# Fitting an antibody Fv to ribosomal protein uL30

This site asks a binder to meet several kinds of chemistry at once. Small hydrophobic side chains lie among polar and basic ones, spread over helix, strand and loop, and covering the first kind risks burying the second without hydrogen-bonding partners. The target is large ribosomal subunit protein uL30 from Actinomycetota, and the binder is an antibody Fv. All structures and outcomes here are computed predictions, untested by experiment.

Target sequence: MSGKLKVRQVKSQIGGNQSQRETLRSLGLRRIGHEVIKEDRPEIRGMVQTVAHLVTVEAISAAEAEDVQPRRPKNQ

Starting Fv, VH then VL: VH: EVQLVESGGGLVQPGGSLRLSCAASGFTISSYAIHWVRQAPGKGLEWVASISLFFDTTSYADSVKGRFTISADTSKNTAYLQMNSLRAEDTAVYYCARSPLFGEPIAIDYWGQGTLVTVSS VL: DIQMTQSPSSLSASVGDRVTITCRASQSIGDLLAWYQQKPGKAPKLLIYSASNLASGVPSRFSGSRSGTDFTLTISSLQPEDFATYYCQQVDLNGGILLTFGQGTKVEIK

Numbering runs sequentially along each chain and follows no antibody scheme. In the starting model, VH F54 and F55 in CDR-H2 lie against the helix bearing target R45. CDR-H3 spans that helix and a neighbouring strand, while VL reaches target G15, Q49, T50 and H53. This design is the first running best, and each variant is built on the running best and compared with it.

## 1. VH F54Q and VL G96S

The pair brings a large predicted loss. VH F54 packs on target R45 and V57, and the backbones of both VH F54 and VL G96, in CDR-L3, form hydrogen bonds, to target R45 and Q49 respectively. The variant has no reliable pose. Replacing a ring with a polar amide may weaken packing, but the mutations cannot be separated.

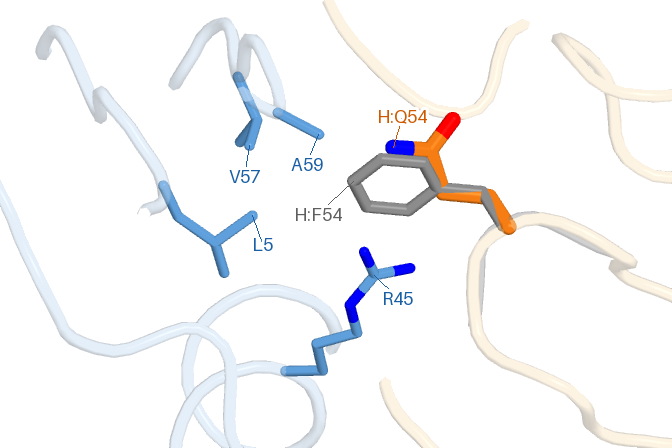
VH F54Q laid onto the earlier pose near target L5, R45, V57 and A59, with the old side chain gray, the new one orange and target residues blue. Dashes in these pictures mark polar contacts in a single prediction; some don't hold up in repeat predictions, and the text doesn't count them.

## 2. VL L93I

The modelled interface is about as good as before. L93 in CDR-L3 only grazes target Q49, T50, A52 and H53, and isoleucine keeps no steady contact. The pose shifts, adding contacts such as VH F54 on target L5 and dropping others such as VL L32 on target H53. These may offset each other, and the running best stays.

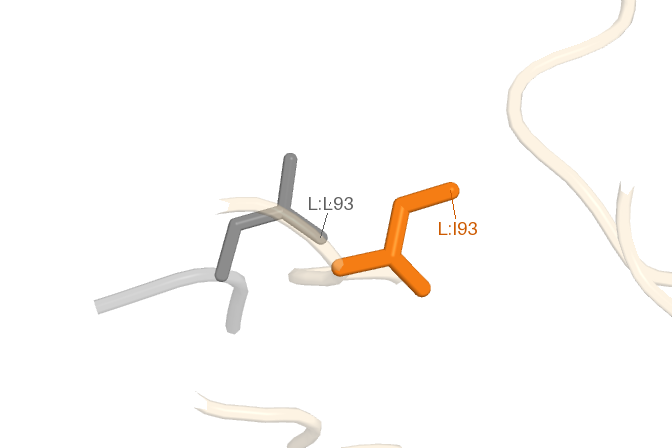
VL L93I with the old binder laid onto the new pose, and no target residue close enough to draw.

## 3. VL N94S

Shortening this CDR-L3 residue leaves the prediction level. The asparagine's hydrogen bond to target T50 disappears, as does the bond from VL framework residue R66 to the target G15 backbone, while VL L93 gains packing on target H53. Neither bond seems essential, but the mutation is not kept.

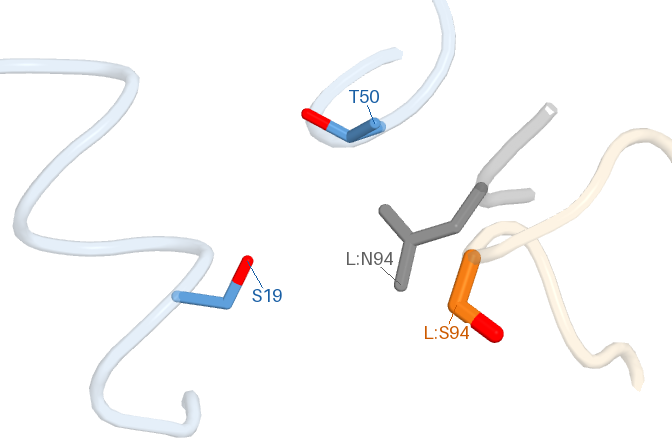
VL N94S beside target S19 and T50.

## 4. VL D31E

This mutation makes no appreciable predicted difference. In CDR-L1, aspartate brushes target G15, and the longer glutamate brushes target K11. The charges are complementary, but no salt bridge forms, and aspartate stays.

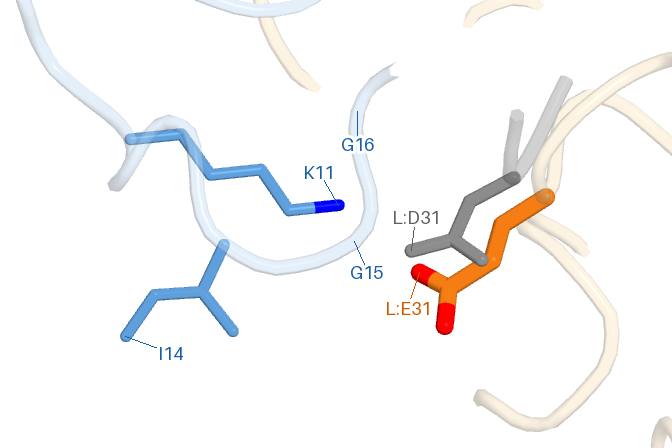
VL D31E near target K11, I14, G15 and G16.

## 5. VH F55I and VH F102N

The modelled interface deteriorates sharply. VH F55 packs on target R45, V48 and Q49, while VH F102 in CDR-H3 covers target V48, A52, V55, T56 and V57. Without both rings, no convincing pose emerges. Asparagine is probably a poor cover for this largely nonpolar patch, though isoleucine may share the blame.

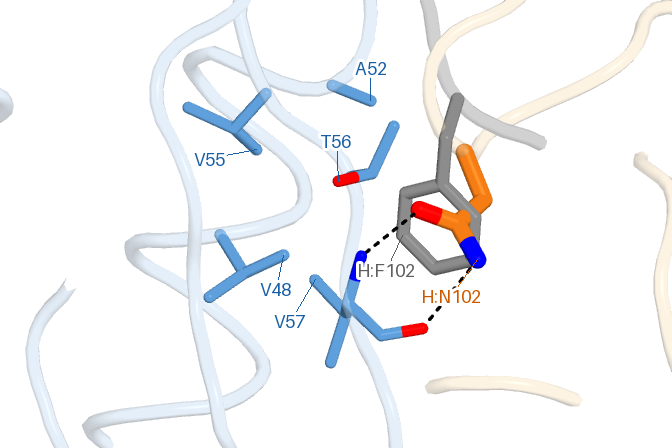
VH F102N against target V48, A52, V55, T56 and V57.

## 6. VL D31Y and VL N94L

A predicted loss follows, and the pose becomes uncertain. VL D31 had only a glancing contact with target G15, and VL N94 a hydrogen bond to target T50. Variant 3 gives up that bond harmlessly, so added bulk or hydrophobicity at either position is a likelier cause.

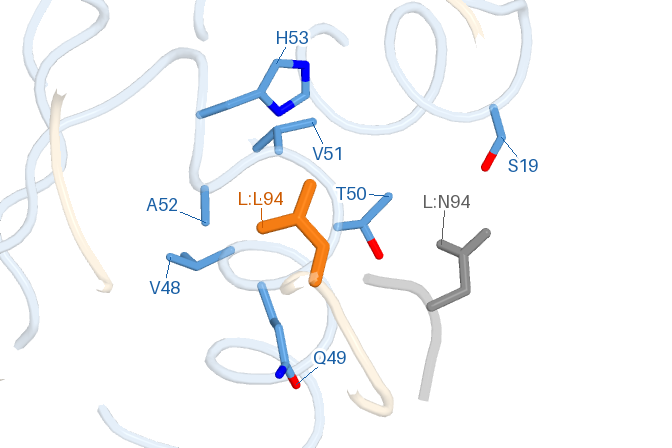
VL N94L laid onto the earlier pose near target S19 and the stretch from V48 to H53.

## 7. VH F102P and VL G30A

Together these give a large predicted loss, with no dependable pose. Proline removes the ring spanning the target helix and strand, and it constrains the CDR-H3 backbone. VL G30 in CDR-L1 merely skims target G15, which makes the VH mutation the stronger suspect, although it is not isolated.

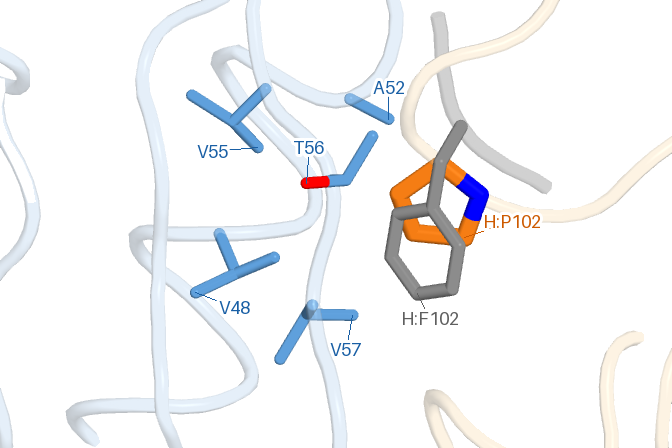
VH F102P facing target V48, A52, V55, T56 and V57.

## 8. VL S28R and VL L32H

The modelled interface holds steady. In CDR-L1, S28 barely reaches target N17 and L32 packs on target H53, while neither replacement makes a lasting contact. VH F54 picks up target L5, and VL R66 loses its bond to target G15. The leucine's packing appears dispensable here, and neither mutation is kept.

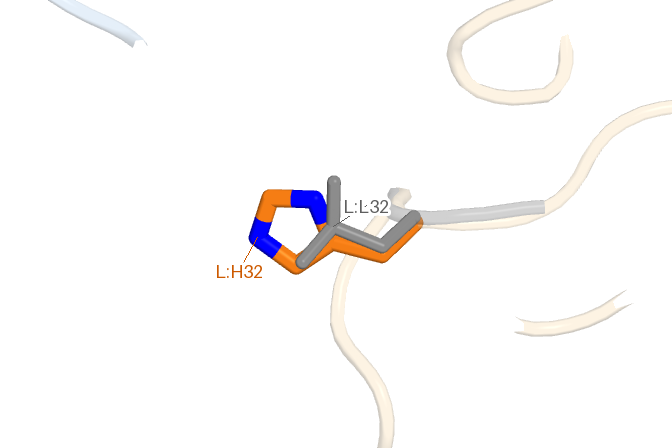
VL L32H with the old binder laid onto the new pose, and no target residue within drawing range.

## 9. VH F55H and VL G30L

The predicted loss is large, and the Fv has no trustworthy placement. Histidine is smaller and more polar than phenylalanine, so it may pack less well on target V48 and the aliphatic parts of target R45 and Q49. Leucine simultaneously adds bulk near target G15, leaving the cause unresolved.

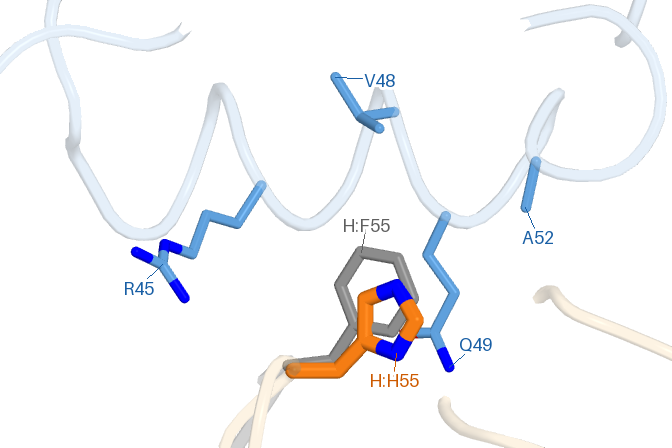
VH F55H laid onto the earlier pose beside target R45, V48, Q49 and A52.

## 10. VL I97V

Trimming this side chain is neutral in the prediction. I97 in CDR-L3 just grazes target Q49, and valine has no steady contact. The contacts from VH F55 to target R45 and VL R66 to target G15 also lapse, at no evident cost. The starting design remains the running best.

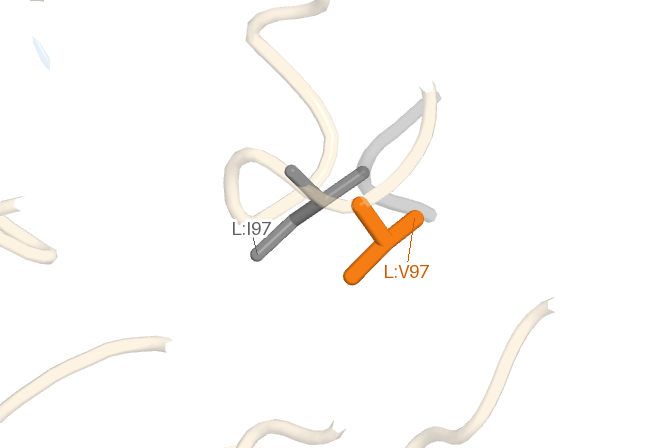
VL I97V with the old binder laid onto the new pose, and no target residue near enough to show.

## 11. VH P105K

The modelled interface improves, and this variant becomes the running best. Neither proline nor lysine at this CDR-H3 position touches the target steadily. Elsewhere, VL D31 forms a salt bridge with target K11 and VL L93 packs on target H53, while VL R66 releases target G15. Removing proline may let the loops settle differently, but the contacts show no direct mechanism.

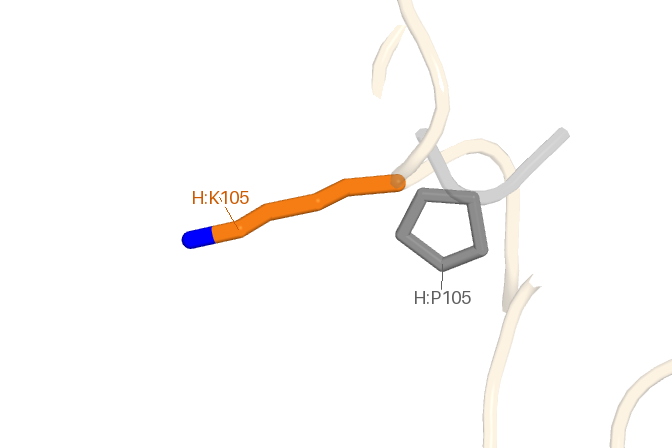
VH P105K, with no target residue close enough to draw.

## 12. VH E104P and VL G96L

There is neither a clear predicted gain nor a loss. VH E104 lightly touches target K11 and H53, and proline lightly touches target V10 and H53. VL L96 lacks the glycine's backbone hydrogen bond to target Q49. Tolerance of leucine here hints that VH F54Q was the problem in variant 1. Both mutations are dropped.

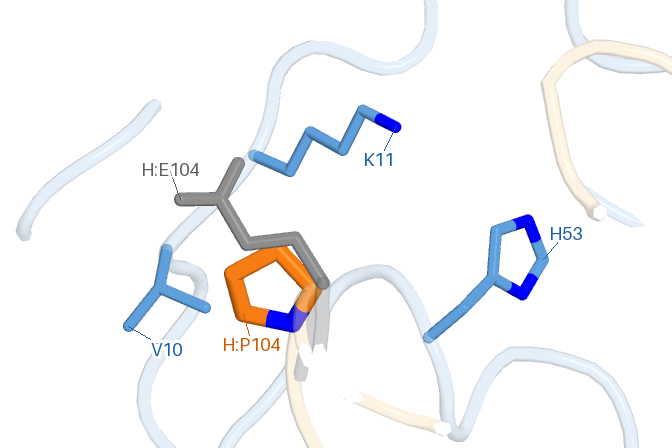
VH E104P near target V10, K11 and H53.

## 13. VL G30Y and VL L93I

This pair yields a predicted gain and joins VH P105K in the running best. VL G30 had no steady contact, whereas tyrosine packs on target G15, plausibly because a flat ring lies well against exposed glycine backbone. At VL 93, packing moves from target H53 to A52. L93I alone was neutral on an earlier background, so the credit cannot be divided. Position 30 evidently accepts a large residue, which strengthens suspicion of the VH mutations in variants 7 and 9.

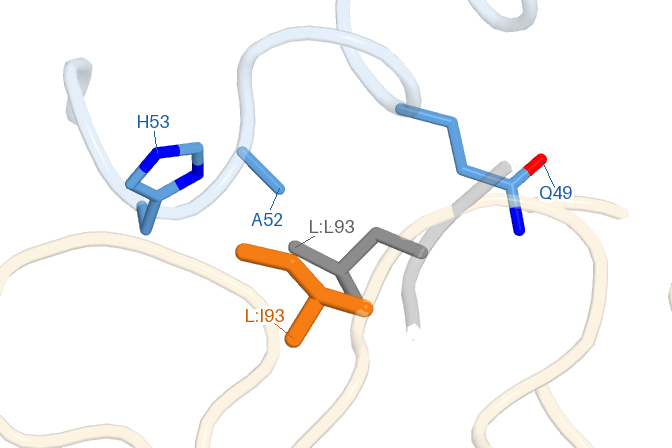
VL L93I among target Q49, A52 and H53.

## 14. VL N94S

On this background the modelled interface improves, and serine is carried forward. Asparagine now only skims target Q20, Q49 and T50, while serine packs on T50. VH T57 gains a hydrogen bond to target Q49, VH E104 packs on target K11, and the VL I93 backbone bonds to target H53. The smaller residue may allow closer seating. Its neutrality in variant 3 shows how much a mutation depends on its surroundings.

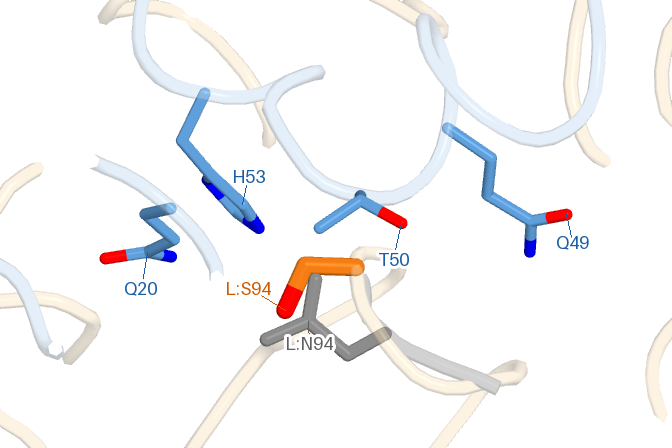
VL N94S among target Q20, Q49, T50 and H53.

## 15. VH F54L

A large predicted loss results from this single mutation. Leucine retains the backbone hydrogen bond and packing with target R45, but loses the ring's contact with target L5. VL I93 also comes off target A52. Hydrophobicity alone seems insufficient: together with variant 1, this suggests that the ring's reach and shape matter. Phenylalanine stays.

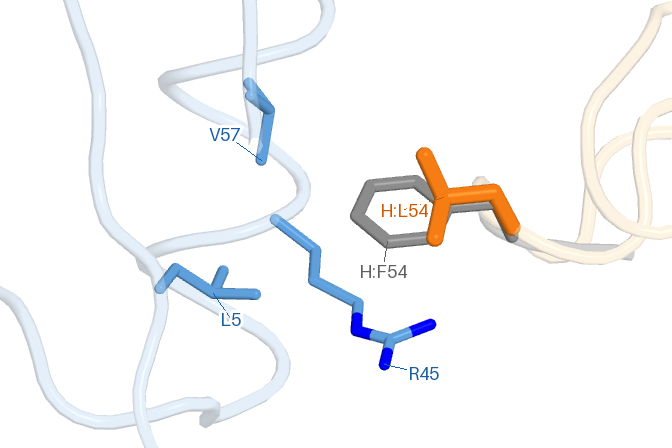
VH F54L beside target L5, R45 and V57.

## 16. VH G103H

The modelled interface deteriorates markedly. Histidine keeps this CDR-H3 residue's hydrogen bonds to the backbone of target A52 and V55, and adds packing on target V10. However, VH F102 loses target T56, and the bonds from VH T57 to target Q49 and VL I93 to target H53 disappear. A side chain here probably disturbs the close fit that glycine permits, so glycine is retained.

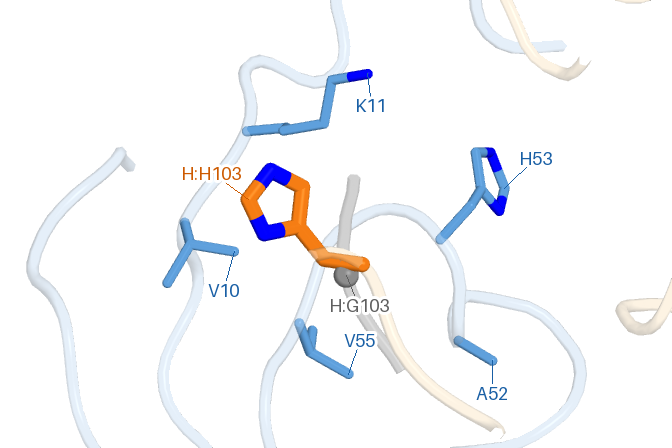
VH G103H among target V10, K11, A52, H53 and V55.

## 17. VL L32S and VL S94V

These mutations cause a large predicted loss and are discarded. VL S32 gives up the leucine's packing on target H53, and VL V94 only brushes target Q20 and T50. New packing by VH F55 on target R45 and VL I93 on target H53 does not compensate. VH T57 loses its hydrogen bond to target Q49, and the VL I93 backbone loses its bonds to target Q49 and H53. Branched valine may obstruct close seating, but L32S could also contribute.

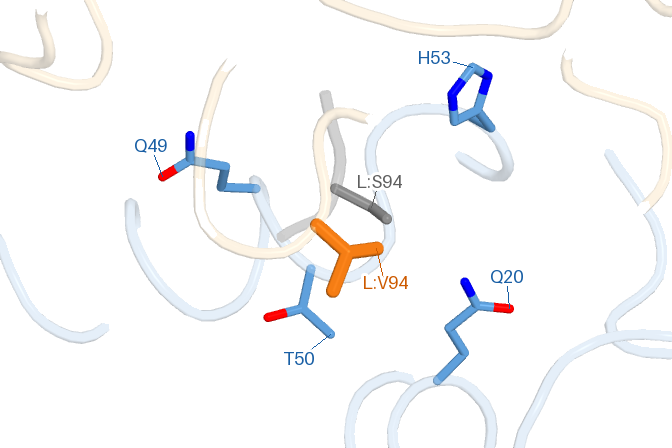
VL S94V near target Q20, Q49, T50 and H53.

## The resulting design

Variant 14 is the overall best, carrying VH P105K and VL G30Y, L93I and N94S. It shows a large predicted gain over the start, and its interface is modelled with confidence.

Final Fv, VH then VL: VH: EVQLVESGGGLVQPGGSLRLSCAASGFTISSYAIHWVRQAPGKGLEWVASISLFFDTTSYADSVKGRFTISADTSKNTAYLQMNSLRAEDTAVYYCARSPLFGEKIAIDYWGQGTLVTVSS VL: DIQMTQSPSSLSASVGDRVTITCRASQSIYDLLAWYQQKPGKAPKLLIYSASNLASGVPSRFSGSRSGTDFTLTISSLQPEDFATYYCQQVDISGGILLTFGQGTKVEIK

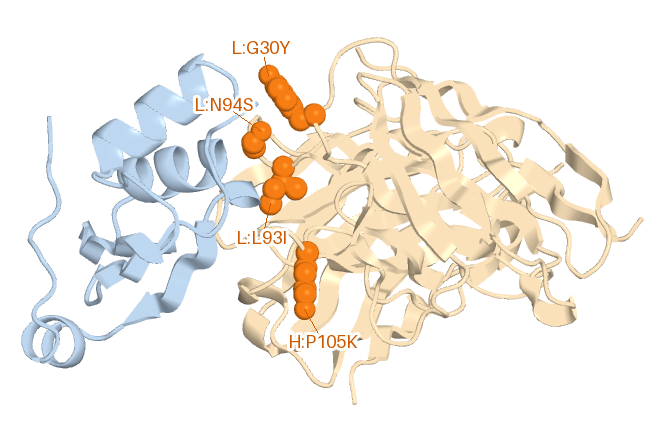
The whole final complex, with the target pale blue, the binder pale orange and side chains that differ from the start as orange spheres.

## What this target wants from a binder

The predictions favor aromatic cover across the target's helix and strands: VH F54 on target L5 and R45, VH F55 on target V48, Q49 and A52, and VH F102 on the patch from target V48 to V57. The evidence is firmest for F54, since the other rings are only replaced in paired mutations. Beside them, glycine at VH 103 bonds to the backbone of target A52 and V55.

Around this core, the models favor small VL S94 against target T50, with hydrogen bonds from VH T57 to target Q49 and from the VL I93 backbone to target Q49 and H53. Aliphatic VH I106, VL L32 and VL I93 cover target A52 and H53. Along the target's loop, aromatic VL Y30 lies on G15 and G16, and acidic VL D31 pairs with K11. Lysine is preferred to proline at VH 105, apparently indirectly.

The predictions argue against shrinking the VH rings or making them polar, against adding bulk at VH 103 and, less certainly, against branched hydrophobic residues at VL 94.